User: My target is a DUF6625 family protein from Pseudomonadaceae.

Target sequence: MFDSRSGSVTGNPSICFVIPYFGSWPFWMPLFLESCRRNPDIDWLLFTDCGTPPDLPHNVRIEHISYVDYCTLVSERLGIDFAPDNAYKLCDIKPALGYIHEDSLQGYDFWAFGDLDVAAAKTE

Starting nanobody: EVQLVESGGGLVQAGGSLRLSCVASGIIDPRTSQAWYRQPPGNERDWVATINIDYPSYADSVKGRFTVSRDNAKNTLYLQMNSLEPEDTATYYCWDNYYRIWGQGTLVTVSS

The predicted pose of the binder on its target:
């Protein structure tokens, strides 16, 4: 039973956004990273071959993996033959990212699939 | 403070093998990656291989010849390099993605 007199809930839920992204960083990557920096209660986990951007926020983790090896990981975890010619097809696996990367997500209360196009807004 | 120390570099003939080690002085988070990079003389530092709990991954130029592994009980990252070519000549660095730190590097020279 929740104790309303304390007004305290054990911490904010921890959330990790998972983004596989390959090729080259978009020109607005610095804006994306700034929005991450302004939301320190959220973590981002990027799987990518684009390299590490400068001034990476503490709550953003870059995991370097080649596109071919990423497709191999997906195929092994899902038991399918996933080998599309381009990274745009990664949208097809977004609902499964939590399962694919469950070992990397240990310790978070929630995960979400994310996108470099969306700046995170802090909720007040 | 965590430090990374590479060892195992040296001079080797083309076609030979070397095994590099990178020992960490502190606790390593197995959920994050460790990686090998190399810097050929006069060039920028290039990615070689990455390992984390989910996968290893390799640059195209070394795939099939190099194997990355780690022993979490010993806090040690390894790079087994087989079928070495003169183009593999470089200083090899280990990288820990959790602490965002580099080792000091170990020189590998492959003679023809």

Where does the nanobody sit?

Advisor: On strands bearing target Phe47 and Val60 to His64, with neighbouring loops and helices. Numbering is sequential along each chain. Every structure and binding effect here comes from computation, not experiment.

User: In the model, do valine in place of Thr32, glycine in place of Tyr55, valine in place of Pro56 and proline in place of Arg100 tighten or loosen the complex?

Advisor: They loosen the modelled complex greatly, leaving no reliable pose. Originally, binder Thr32 touches target Arg61, Tyr55 lies against target Phe47 and Ile65, Pro56 grazes target Asp69, and Arg100 hydrogen-bonds to target backbone. No single mutation can be blamed.

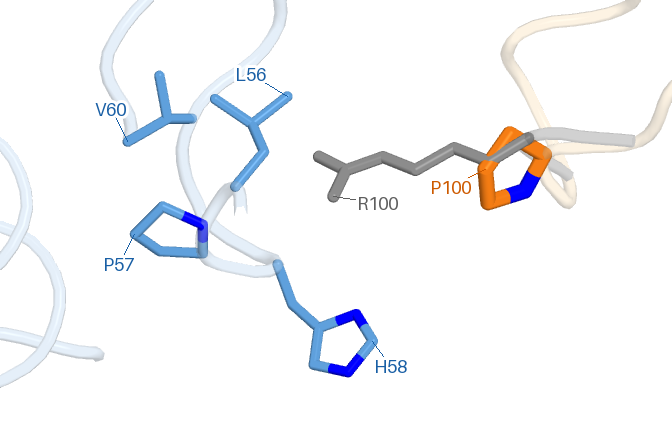
Proline in place of Arg100, overlaid on the earlier pose, with the old side chain gray, the new orange, and target Leu56, Pro57, His58 and Val60 blue. The close-ups each come from a single predicted structure, whose polar contacts are dashed; the text follows the consensus of the predictions, so the two can differ.

User: Does leucine in place of Tyr55 alone improve binding?

Advisor: No, predicted binding is far worse. No dependable pose emerges, suggesting that leucine cannot replace this CDR2 ring against target Phe47 and Ile65.

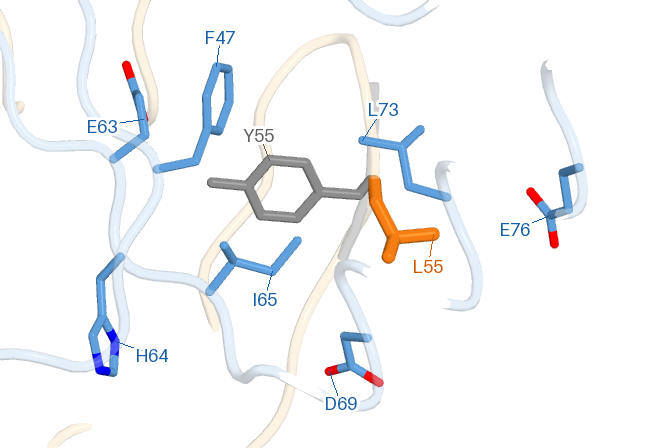
Leucine in place of Tyr55, near target Phe47 and Ile65.

User: Is binding preserved with asparagine in place of Arg31 and phenylalanine in place of Thr32?

Advisor: Preserved and improved in the prediction, making this the best design so far. In CDR1, position 31 trades target Gln106 for a backbone hydrogen bond to target Arg61, which Phe32 touches as threonine did, perhaps more broadly. Binder Tyr55 also gains hydrogen bonds to target backbone. Either mutation could be responsible.

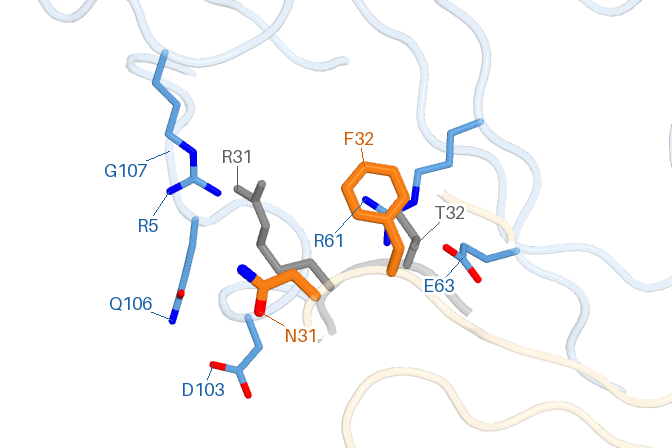
Asparagine and phenylalanine in place of Arg31 and Thr32, near target Arg61 and Gln106.

User: Before I order tryptophan in place of Tyr55, does it hurt binding?

Advisor: Yes, predicted binding suffers badly, with no trustworthy pose. Tyrosine contacts target Ile65, Asp69 and Leu73, hydrogen-bonding to the backbone of the latter two. The larger ring may not fit the loop as it stands.

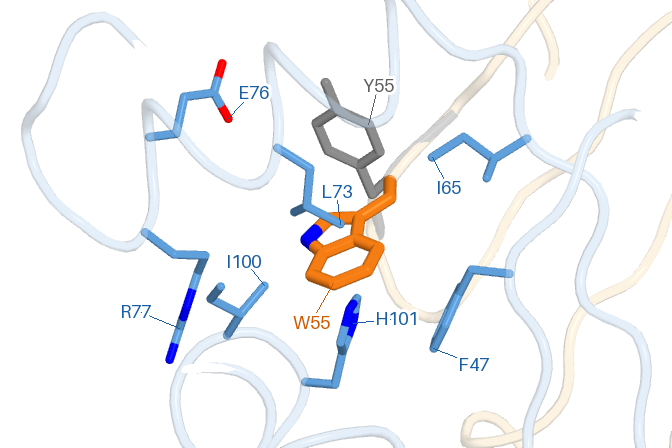
Tryptophan in place of Tyr55, overlaid on the earlier pose near target Ile65 and Leu73.

User: Does tyrosine in place of Asn31 tighten or loosen the complex?

Advisor: Neither; modelled binding is about the same, so Asn31 stays. Tyrosine adds contact with target Asp103 while binder Ile53 loses it, possibly an even trade. The backbone bond to target Arg61 persists.

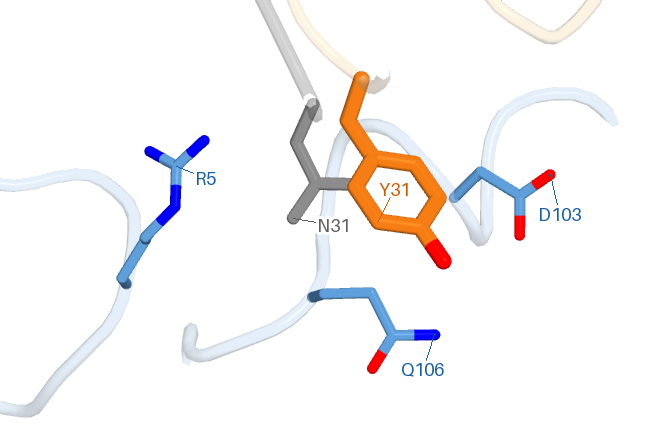
Tyrosine in place of Asn31, near target Asp103.

User: Do histidine in place of Ser57 and leucine in place of Asn97 make it bind better?

Advisor: No, predicted binding falls sharply, and the pose is uncertain. Binder Ser57 hydrogen-bonds to target Ser66 and Asp69, and Asn97, in CDR3, to target Ile62 and Glu63. Histidine may crowd its site, and leucine's side chain cannot hydrogen-bond, but this step doesn't separate them.

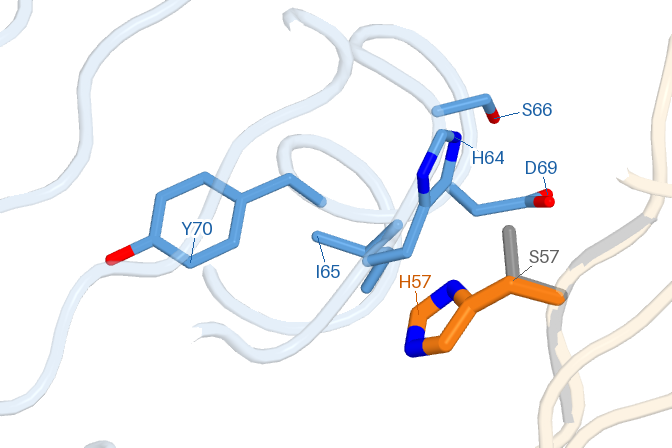
Histidine in place of Ser57, overlaid on the earlier pose near target Ser66 and Asp69.

User: Is binding preserved with aspartate in place of Asn97?

Advisor: No, it's predicted to be greatly reduced, without a settled pose. Aspartate matches asparagine's size but lacks its hydrogen-bond donor, so it probably loses the target Ile62 backbone and repels target Glu63.

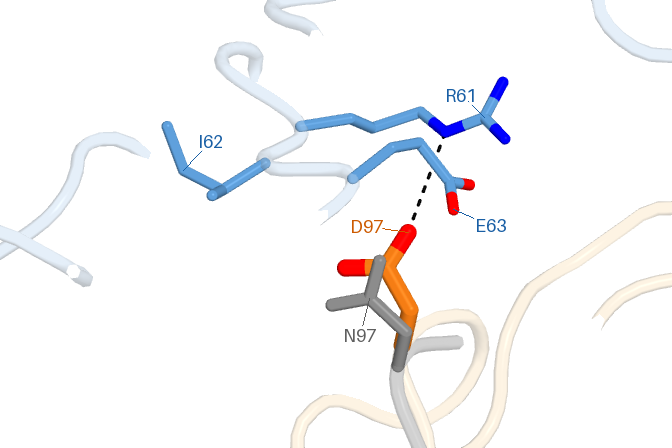
Aspartate in place of Asn97, near target Ile62 and Glu63.

User: Before leucine in place of Arg100 goes on the order sheet, does it hurt?

Advisor: Yes, computed binding suffers severely. This CDR3 arginine hydrogen-bonds to the backbone of target Leu56, Pro57, His58 and Val60. Leucine's side chain offers those carbonyls nothing, which may be why no convincing pose appears.

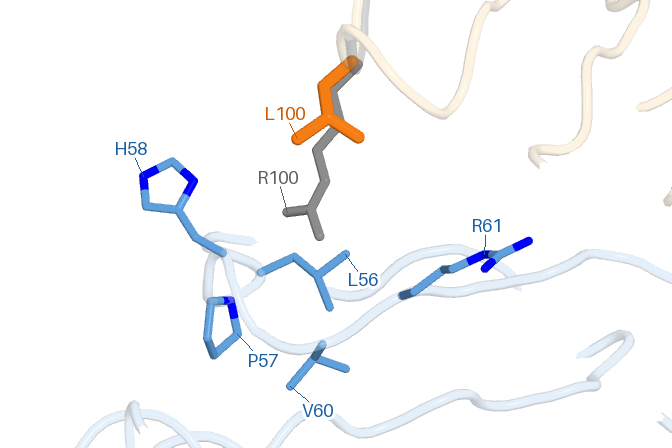
Leucine in place of Arg100, overlaid on the earlier pose near target Leu56 and His58.

User: Does lysine in place of Tyr55 tighten or loosen the modelled complex?

Advisor: It loosens it greatly in the model. Lysine forms a salt bridge with target Glu76 but gives up target Ile65, Asp69 and Leu73. A charge pair apparently cannot repay the lost ring contacts.

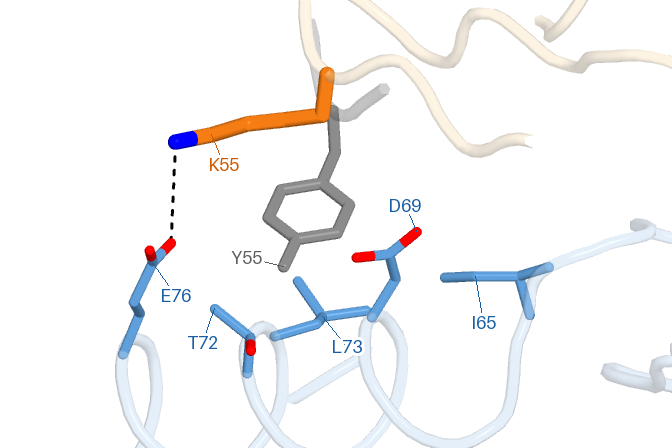
Lysine in place of Tyr55, near target Leu73 and Glu76.

User: Quick question: does serine in place of Arg100 improve binding?

Advisor: No, expected binding is far weaker, with no credible pose. Serine is polar, but probably too short to span the target backbone that arginine reaches.

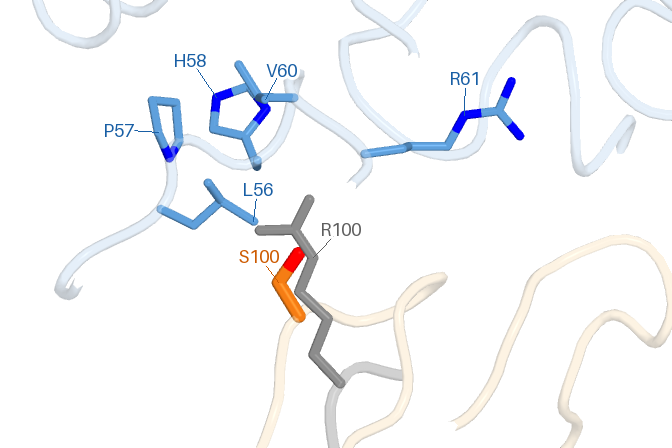
Serine in place of Arg100, near target Pro57 and Val60.

User: Is binding preserved with valine in place of Phe32, serine in place of Tyr55, alanine in place of Ser57 and glycine in place of Arg100?

Advisor: No, predicted binding drops steeply, and the binder cannot be placed reliably. All four side chains shrink, plausibly weakening contacts with target Arg61, Ile65, Asp69 and His58, though their individual shares are unknown.

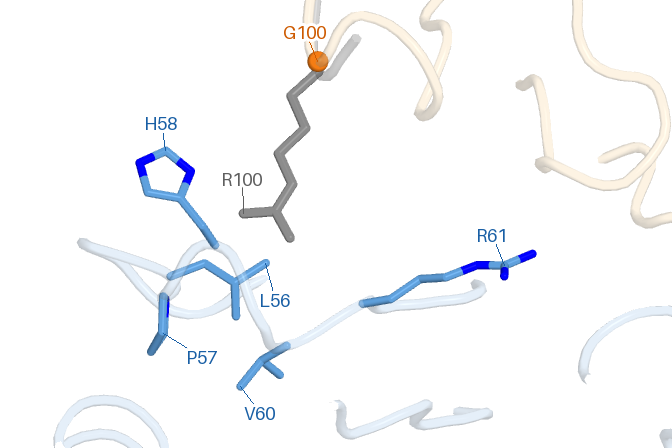
Glycine in place of Arg100, overlaid on the earlier pose near target His58 and Val60.

User: If I order aspartate in place of Tyr55 with serine in place of Tyr58, does binding suffer?

Advisor: Yes, heavily, by prediction. The binder adopts a different pose where neither position holds a lasting contact. Tyr58's backbone bond to target Asp69 disappears, and aspartate likely suits the hydrophobic patch poorly.

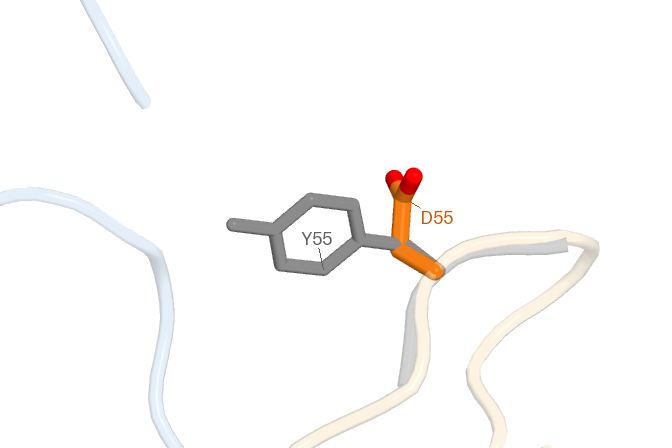
Aspartate in place of Tyr55, with the old binder overlaid on the new pose.

User: Does lysine in place of Asn31 tighten or loosen the complex?

Advisor: It tightens the modelled complex and joins the best design so far. Lysine exchanges the bond to target Arg61 for contact with target Ser104, while binder Ser33 regains a backbone bond to target Glu63. Nearby target Asp103 might favor the positive charge, but no salt bridge appears, so the cause is unclear.

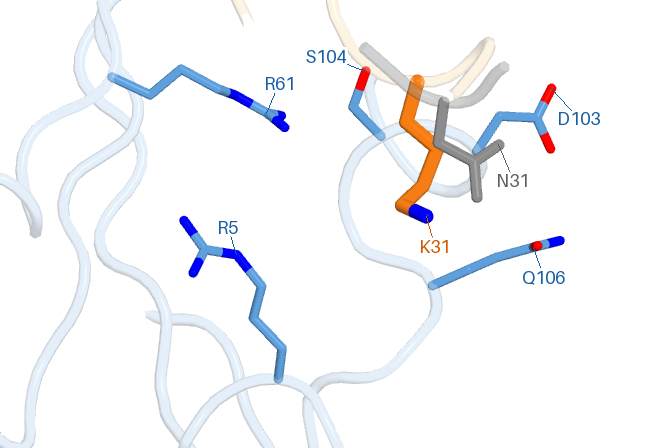
Lysine in place of Asn31, near target Asp103 and Ser104.

User: On this design, does tryptophan in place of Tyr55 improve binding?

Advisor: No, predicted binding is again far worse, with the pose unresolved. Tyrosine now rests against target Phe47, His64 and Ile65, bonding to His64's backbone. The surroundings may still be too tight for tryptophan.

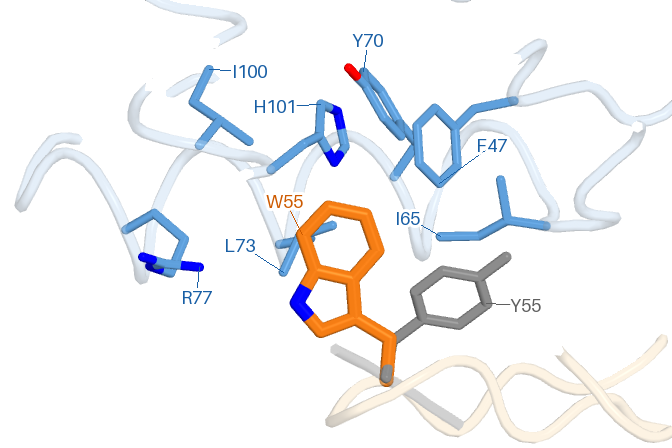
Tryptophan in place of Tyr55, overlaid on the earlier pose near target Phe47 and Ile65.

User: Is binding preserved with leucine in place of each of Ser33, Thr50 and Asn52, plus asparagine in place of Tyr55?

Advisor: No, computed binding is much reduced, and no clear pose remains. Binder Ser33 and Asn52 hydrogen-bond to target Glu63, while Thr50 only brushes target His64. Losing those polar side chains, the ring at 55, or both could explain it.

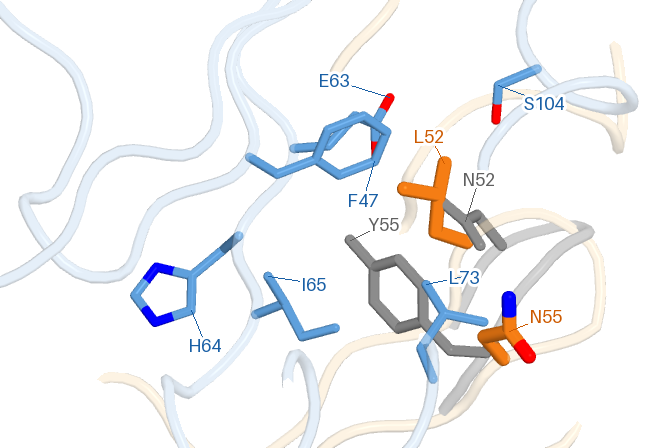
Asparagine and leucine in place of Tyr55 and Asn52, overlaid on the earlier pose near target Glu63 and Ile65.

User: Before I order glycine in place of Asn52, tryptophan in place of Tyr55, isoleucine in place of Pro56 and histidine in place of Tyr58, do they hurt?

Advisor: No, they actually help predicted binding, and all four are kept. Trp55 spreads across target Phe47, Glu63, His64, Ile65 and Leu73. Gly52 gives up the bond to target Glu63, while Ile56 still skims target Asp69 and His58 keeps the backbone bond to it. Since tryptophan alone fares badly, its companions presumably accommodate it, perhaps through room or flexibility from glycine, though no step isolates that.

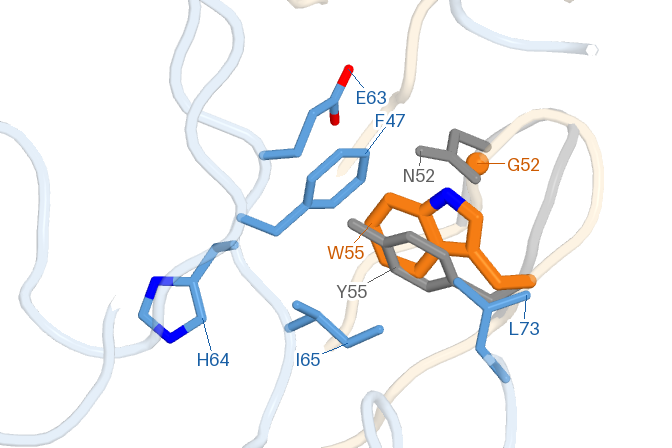
Tryptophan and glycine in place of Tyr55 and Asn52, near target Phe47, Glu63 and Leu73.

User: Which design comes out best?

Advisor: That one, with Lys31, Phe32, Gly52, Trp55, Ile56 and His58, is predicted to bind far better than the start: EVQLVESGGGLVQAGGSLRLSCVASGIIDPKFSQAWYRQPPGNERDWVATIGIDWISHADSVKGRFTVSRDNAKNTLYLQMNSLEPEDTATYYCWDNYYRIWGQGTLVTVSS

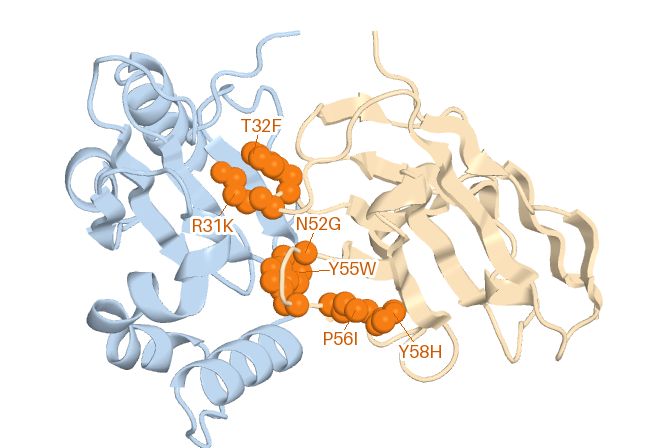
The final complex, with the target pale blue, the binder pale orange and mutated side chains as orange spheres.

User: What does this target want from a binder?

Advisor: The predictions favor an aromatic ring at binder position 55, against target Phe47, Ile65 and Leu73: tyrosine, or tryptophan with the accompanying CDR2 mutations. They favor hydrogen-bond donors in CDR3, with Arg100 reaching the backbone around target His58 and Asn97 meeting target Ile62 and Glu63.

In CDR1, lysine at 31 is preferred to asparagine, alongside Phe32 on target Arg61. Binder Ser33 and Ser57 supply hydrogen bonds, and binder Asp54 and Lys63 form salt bridges with target Arg77 and Asp69, though none of these four is changed alone.

The predictions argue against leucine, lysine or unaccompanied tryptophan at 55, aspartate at 97, and shorter, uncharged side chains at 100.